# A nanobody against a VOC domain-containing protein

The starting design was a 123-residue nanobody (VHH) with a CDR3 rich in aromatic residues, and it had no well-defined predicted position on its target, a VOC domain-containing protein from unclassified Candidatus Epulonipiscium. All structures and effects on binding described here came from computation, not from experiment.

Target sequence (possibly one domain of the protein): MLDHINLVVPNLEEAEKFYVGVLGFTISGDFMTPNNVRYLFVTKDGVTYEMVENKDLKVAKVGHIAIRSTDIESDYKELEAKGAKMQGPIGQADFIFNGVRFFFIEAPNGESVEYIQLL

Starting nanobody: QVQLQESGGGLVQAGDSLRLSCAASGRTFSINAMGWFRQAPGKEREFVAASDGKTYYADSVKGRFTISRNNAKNTVYLQMNSLKPEDTAVYYCVAAINFNIFFEFYRAFYDYWGQGTQVTVSS

Here is the predicted structure of the unmutated complex.
Amino acid sequence: MLDHINLVVPNLEEAEKFYVGVLGFTISGDFMTPNNVRYLFVTKDGVTYEMVENKDLKVAKVGHIAIRSTDIESDYKELEAKGAKMQGPIGQADFIFNGVRFFFIEAPNGESVEYIQLL
Amino acid sequence: QVQLQESGGGLVQAGDSLRLSCAASGRTFSINAMGWFRQAPGKEREFVAASDGKTYYADSVKGRFTISRNNAKNTVYLQMNSLKPEDTAVYYCVAAINFNIFFEFYRAFYDYWGQGTQVTVSS
Repeated sequence: MLDHINLVVPNLEEAEKFYVGVLGFTISGDFMTPNNVRYLFVTKDGVTYEMVENKDLKVAKVGHIAIRSTDIESDYKELEAKGAKMQGPIGQADFIFNGVRFFFIEAPNGESVEYIQLL
Repeated sequence: QVQLQESGGGLVQAGDSLRLSCAASGRTFSINAMGWFRQAPGKEREFVAASDGKTYYADSVKGRFTISRNNAKNTVYLQMNSLKPEDTAVYYCVAAINFNIFFEFYRAFYDYWGQGTQVTVSS
């Protein structure tokens, strides 16, 4: 099940105005890391964008897709055993919702795929 | 746009020390962290160390490697002590615009990468 699409945008305020004000998305989360990076979640009809800002971009890009996991330890072991290119260990972040556990893999064409478990 | 240039790699024996340097040029004012990844033969790139003012290390290098920065020169250093054969890798300088302390291990969150410098540690 798809959890979200990470969308990296040059201007997060403009993206918010467009997705919420023009496309009718609803803000489903708005979080700040301890070092002041904003993570804005917008949702419409089961589609969620996790938006973050990178002012050096000329054009927005998809950073990664995220797959919802119900047992992230089991998913990690299974993917590792299948030879997936693990980007690192299972991490945890407490600034999003009630906390999340996650890991990333690199697909054969270079894109990043996240597995995320909501706590 | 930012360019990163590594230097200081080489061939050393186990137990030796090396110091890597990385100079950043271009639009460096937007960078809020610099660091190092490494890639051993046949392995994936892995996190080594990063600094956003505070320092972060992979467990495998804690106590042996030290990251430092000279902000006036836009330069980051990696002091590598007590080198082991398993430290043999290409070392990449990295920089991030929106560094997030929960994601320091993941190469996808670093916006700029250097060309790499080879470090070889013989037994």

Residues are numbered sequentially along each chain, not by an antibody scheme. Each mutant was made from, and compared with, the template, meaning the best design up to that point.

## The binder's CDR3 loop

The first mutant combined F99R and Y106L. As everywhere in the starting design, the old residues had no assignable contacts. Introducing the pair lowered predicted affinity. The binder still had no settled position, and the loss of two rings may have removed useful packing surface.

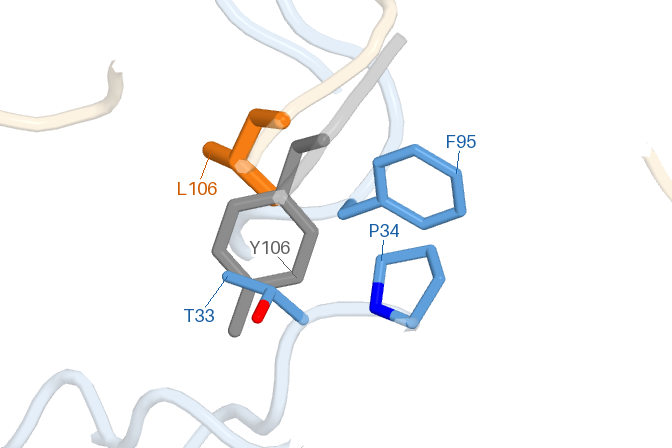
Y106L near target T33, P34 and F95, with the old binder laid onto the new pose, the old side chain gray, the new one orange and target residues blue. Only one of the repeated predictions is pictured each time, with dashes for its possible hydrogen bonds; the text counts only contacts that most of the models share.

I97N and F109V made one hydrophobic side chain polar and shrank another. The consequence was weakened binding in the model. No reliable pose emerged, so contacts could not explain the loss.

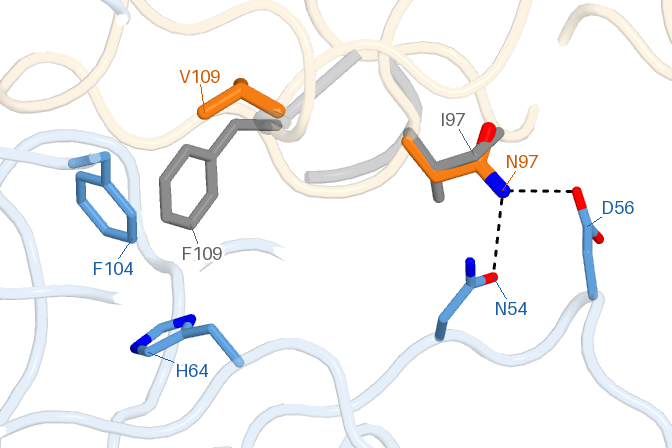
I97N and F109V with target N54, D56, H64 and F104.

N100Y and Y106G added a tyrosine at one CDR3 position and removed one at another. Together they made predicted binding weaker. The placement stayed uncertain; glycine may have loosened the loop as well as deleting a ring.

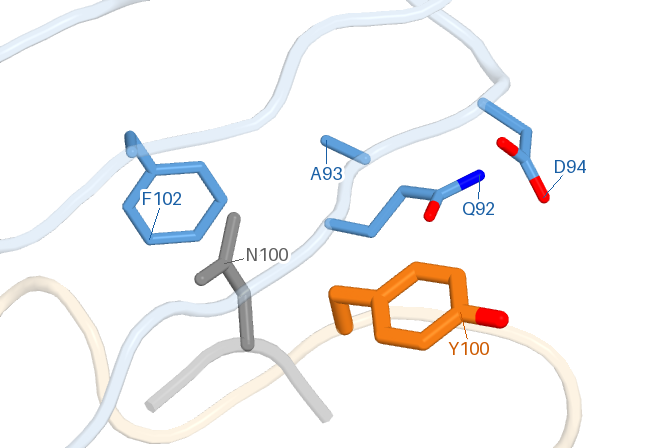
N100Y near target Q92, A93, D94 and F102, with the old binder laid onto the new pose.

Y106L was next paired with the charge reversal R107D. This combination weakened modelled affinity. With the binder still unplaced, neither mutation could be singled out.

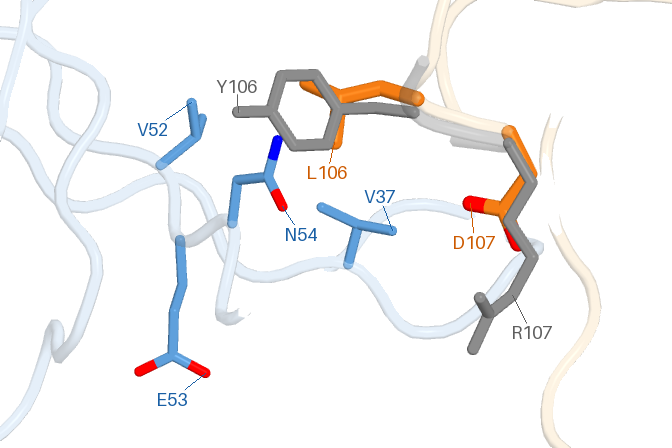
Y106L and R107D near target V37, V52, E53 and N54, with the old binder superposed on the new pose.

F102Y and F103N changed two adjacent binder phenylalanines. Introducing them kept predicted affinity about the same, and the template was retained. A defined pose did appear, with binder Y102 against target F95 and binder N103 against target F102. A gain at one position may have offset a loss at the other.

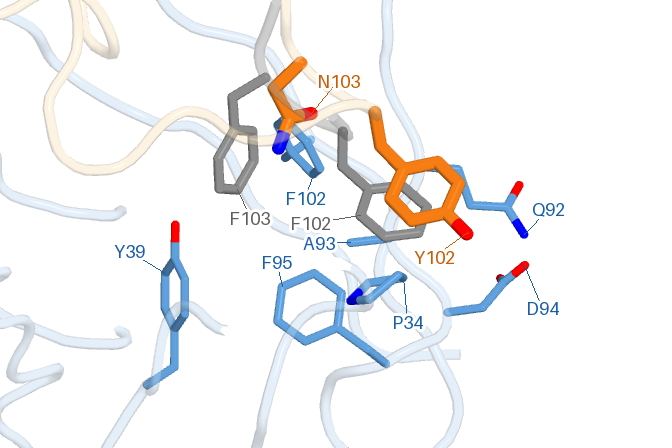
F102Y and F103N among target P34, Y39, D94, F95 and F102.

N100R and F103L added a positive charge and exchanged a ring for a branched aliphatic group. The predicted result was weakened binding. There was no dependable pose from which to read a cause.

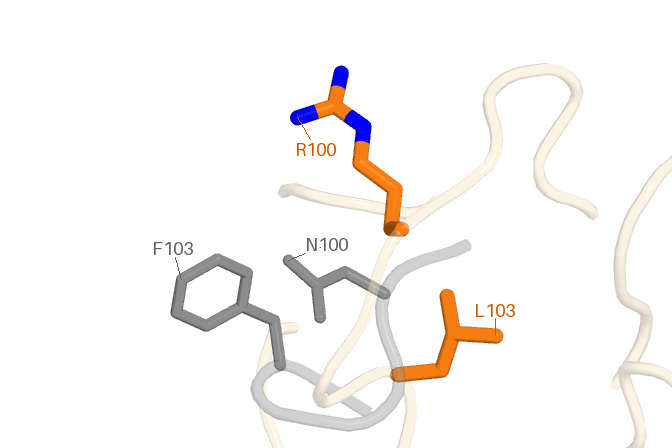
N100R and F103L, with the old binder laid onto the new pose and no target residue near enough to draw.

F103W and Y106F kept both positions aromatic, enlarging one side chain and removing the other's hydroxyl. They made computed binding weaker. The binder remained unplaced, and aromatic character alone was apparently not enough at these two positions.

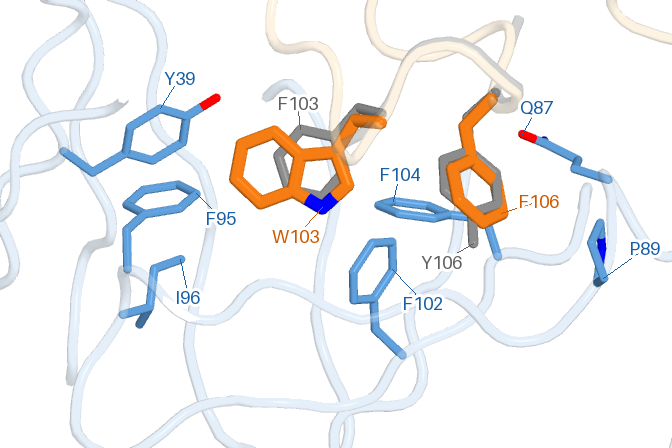
F103W and Y106F with target Y39, Q87, P89, F95, F102 and F104.

F102Y and A108S each added a single hydroxyl to the starting design. The pair greatly improved predicted affinity, and this mutant became the template. In a now defined pose, binder Y102 lay against target A93 and F95 and hydrogen-bonded to target D94. Binder S108 hydrogen-bonded to target Q87 and S112, with a further backbone bond to Q87. Hydrogen bonds are directional, so anchors at two separate sites plausibly fixed the register of a greasy loop. The earlier F102Y mutant had both lacked S108 and lost binder F103, so the credit could not be divided.

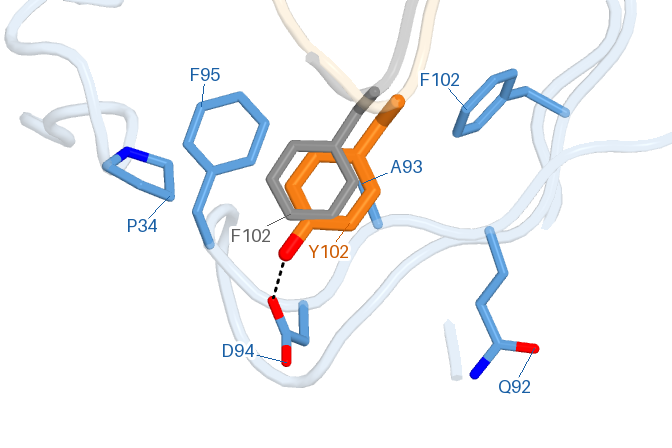
F102Y with target P34, A93, D94 and F95.

## Contacts around target H64, Q87 and F95

S30Y and S108Y enlarged two binder serines. S30, in CDR1, had hydrogen-bonded to target D56, and S108 to target Q87 and S112. Introducing the tyrosines left expected affinity roughly unchanged, and they were not carried forward. Y30 rested on target K55 and D56. Y108 kept the backbone bond to target Q87, hydrogen-bonded to target N6 and H64, and touched target G63, H64, F104 and S112. Meanwhile, binder F103 shifted from target F104 to F95. There was evidently room for a larger hydroxyl-bearing residue at 108, but the rearranged contacts brought no net benefit.

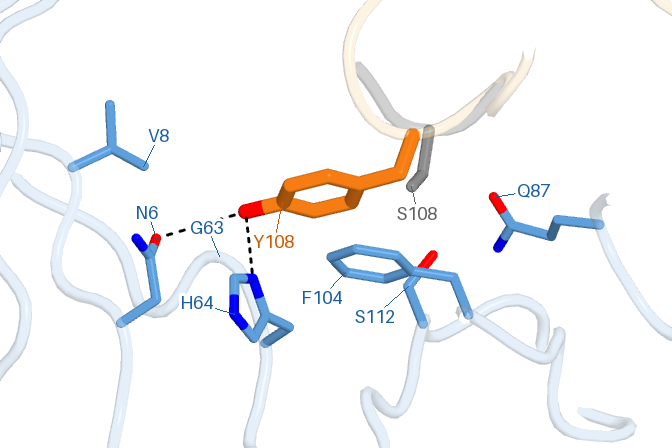
S108Y with target N6, G63, H64, Q87, F104 and S112.

Y102S and F109I removed two CDR3 rings. Y102 had engaged target A93, D94 and F95, while F109 had lain against target H64 and F104. The consequence was sharply weakened predicted binding. The defined pose was lost. Serine was probably too short to place its hydroxyl as tyrosine had, and isoleucine offered no flat face to the target's rings; either could have been responsible.

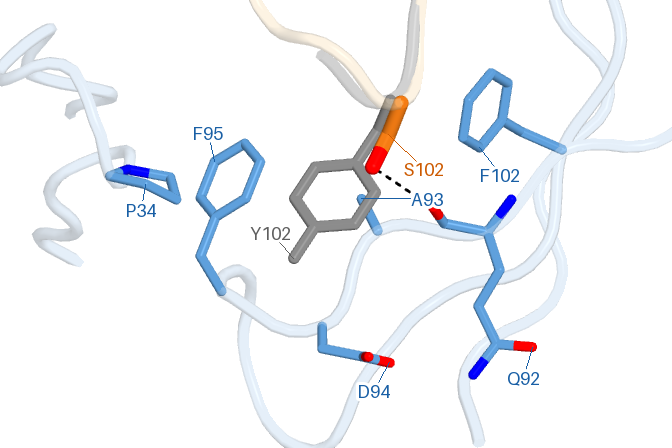
Y102S with target P34, A93, D94 and F95.

D52Y, in CDR2, was combined with Y106T. Binder D52 had only grazed target N35, whereas Y106 had nestled against target Q87, G88, F102 and F104 and hydrogen-bonded to the target backbone at P89 and G91. The mutations made modelled binding much weaker. No reliable pose remained. Y106T was the likelier cause, since threonine could hardly fill the ring's space or reach the same backbone groups, though added bulk at 52 may have contributed.

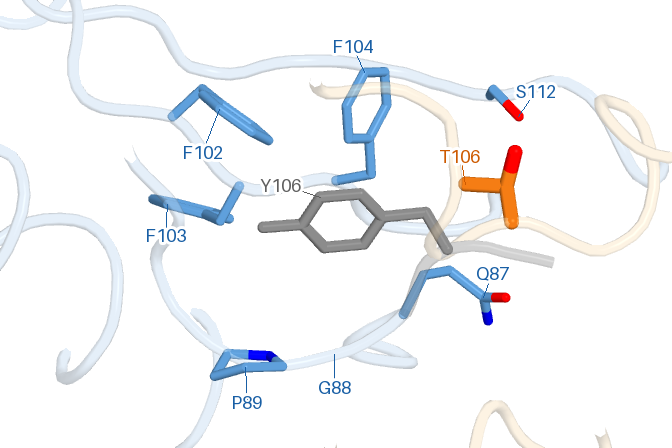
Y106T with target Q87, G88, P89, F102, F103 and F104.

F109Y and D111E were both conservative mutations. Binder F109 had contacted target H64 and F104, and D111 had just brushed target N54. The pair severely weakened predicted affinity, and the binder lost its settled position. The new hydroxyl may have lacked room or a polar partner, but an effect of the longer acid at 111 could not be excluded.

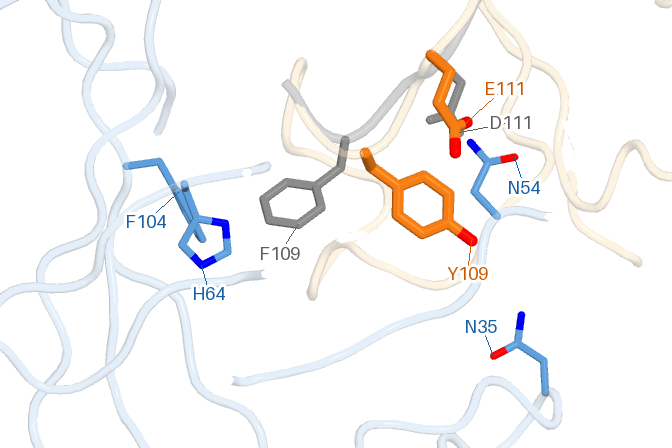
F109Y and D111E near target N35, N54, H64 and F104, with the mutant laid onto the template's pose.

## Binder N98 and the target strands at V37 and E53

N98S and Y106W shortened one CDR3 side chain and enlarged another. N98 had touched target V37 and hydrogen-bonded to the backbone of target E53; Y106 had bridged the target's Q87–G91 stretch and its F102 and F104 rings. Introducing both lowered computed affinity steeply. The pose became uncertain. Serine may have fallen short of the backbone, and tryptophan may have fitted poorly where a phenol had both packed and bonded.

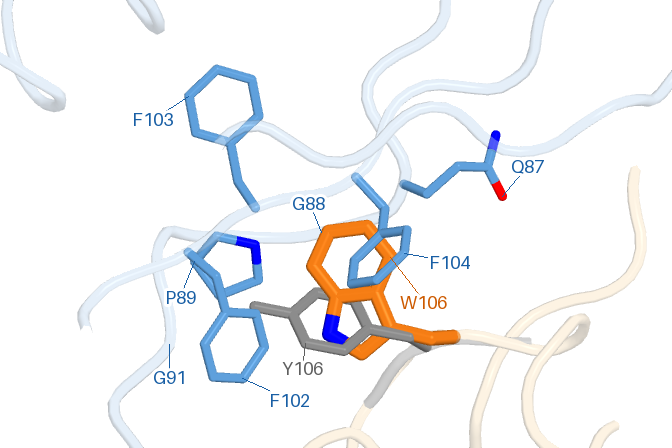
Y106W with target Q87, G88, P89, G91, F102 and F104.

N98L and Y102L put leucine in place of the residues that had hydrogen-bonded to target E53 and D94, respectively. The predicted consequence was far weaker binding. The mutant could not be placed with confidence. Leucine can pack but has no polar side-chain group, which suggested that hydrophobic contact alone was insufficient at one or both sites.

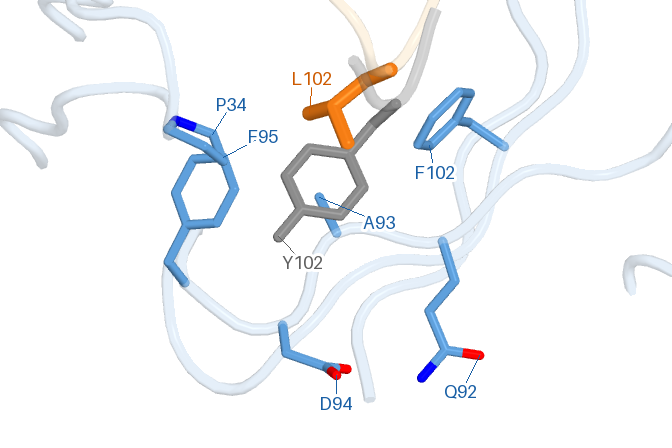
Y102L with target P34, A93, D94 and F95.

N98Y and F105K replaced the asparagine beside target V37 and E53 and a phenylalanine that had rested on target P89. They made predicted binding weaker. The binder adopted a different pose, in which Y98 lay among target Y39, F95, I96, F102, F104 and E114 and hydrogen-bonded to target E50 and E114. Binder K105 found no lasting partner. One well-surrounded tyrosine apparently did not repay the loss of the earlier arrangement.

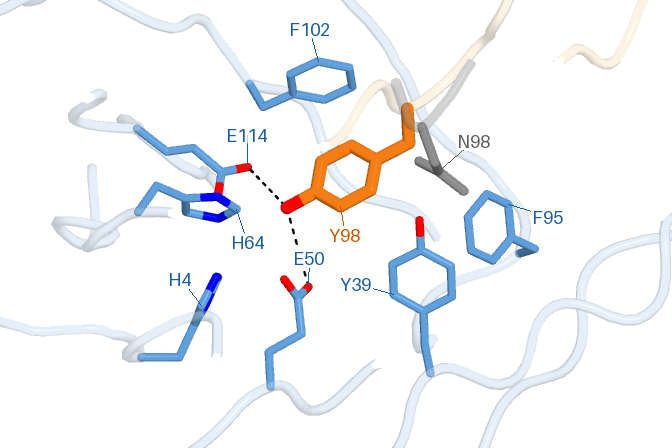
N98Y near target Y39, E50, F95, F102 and E114, with the old binder laid onto the new pose.

D52T and N98G altered the binder's marginal contact with target N35 and deleted the side chain facing target V37 and E53. This pair weakened expected affinity by a wide margin. No clear pose survived. Glycine would both give up the asparagine's contacts and make the loop more flexible. Every mutant at 98 had thus fared worse, which pointed to a role for asparagine, although each carried a second mutation.

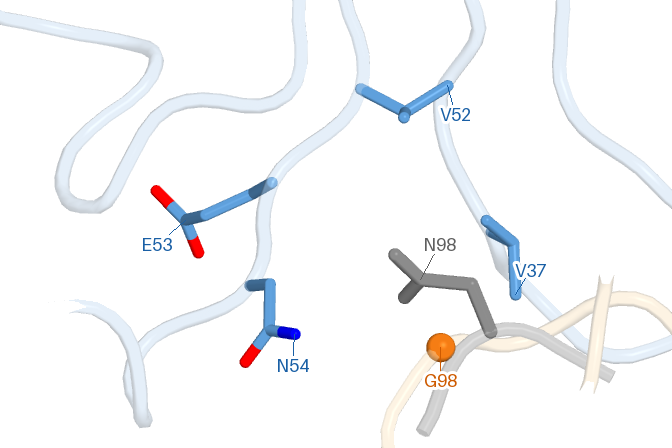
N98G near target V37, V52, E53 and N54, with the mutant superposed on the template's pose.

## CDR3 charges and target E106

E104K and R107F changed two charged binder residues. E104 had made no persistent target contact, while R107 had leaned on target Q87 and formed a salt bridge with target E106. Introducing them raised predicted affinity, and the mutant became the template. K104 also stayed clear of the target. F107 lay against target Q87 and E106 and made a backbone hydrogen bond to Q87. Exposed salt bridges often contribute little because water competes for both charges, so ring packing and the backbone bond may have been worth more. An indirect contribution from K104 remained possible.

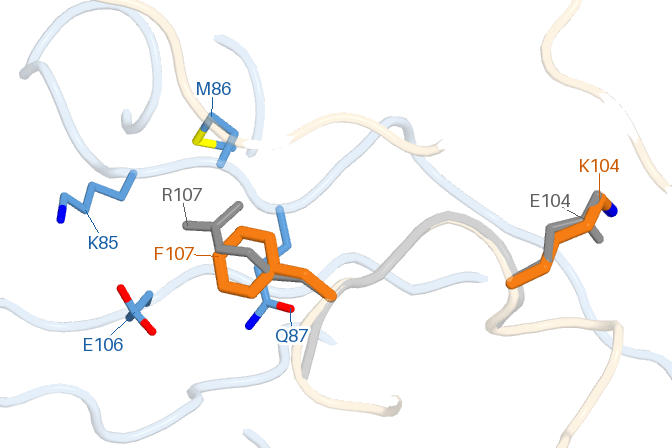
R107F and E104K with target K85, M86, Q87 and E106.

## The whole interface

The best design overall carried F102Y, E104K, R107F and A108S. It was predicted to bind far better than the starting nanobody, with moderate confidence in the modelled interface.

Final nanobody: QVQLQESGGGLVQAGDSLRLSCAASGRTFSINAMGWFRQAPGKEREFVAASDGKTYYADSVKGRFTISRNNAKNTVYLQMNSLKPEDTAVYYCVAAINFNIYFKFYFSFYDYWGQGTQVTVSS

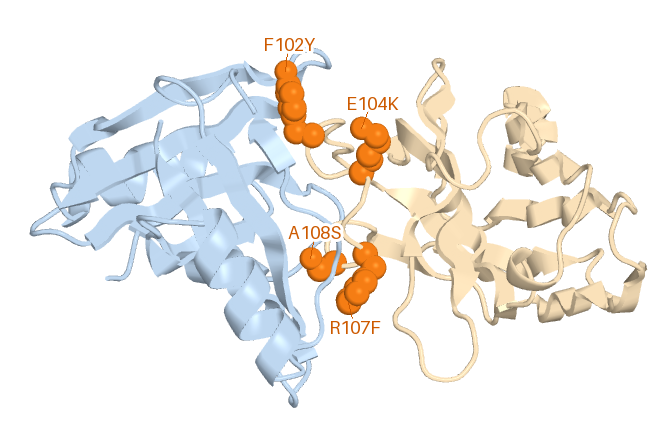
The final complex, with the target pale blue, the binder pale orange and the side chains that differ from the start as orange spheres.

The predictions favored a CDR3 that combined aromatic packing with well-placed hydrogen bonds. Tyrosine suited binder position 102, against target P34, A93, D94 and F95, and position 106, between the target's Q87–G91 stretch and its F102–F104 strand. Phenylalanines covered the surrounding surface: binder F103 on target Y39, F102 and F104, binder F105 on target P89, binder F107 on target Q87 and E106, and binder F109 on target H64 and F104.

Among polar residues, the predictions favored asparagine at binder 98, for the backbone of target E53, and a hydroxyl-bearing residue at 108, where serine and tyrosine both appeared acceptable. Binder S30 and Y112 added hydrogen bonds to target D56. Framework R45 formed a salt bridge with target E106, although the like-charged binder E44 also lay close by.

The changes to avoid, all inferred from paired mutations, were removing the ring at binder 102, replacing Y106 or N98, and altering F109 even by a hydroxyl. The modelled interface was best served by keeping these anchors together, and extra contacts at a single position did not by themselves improve it.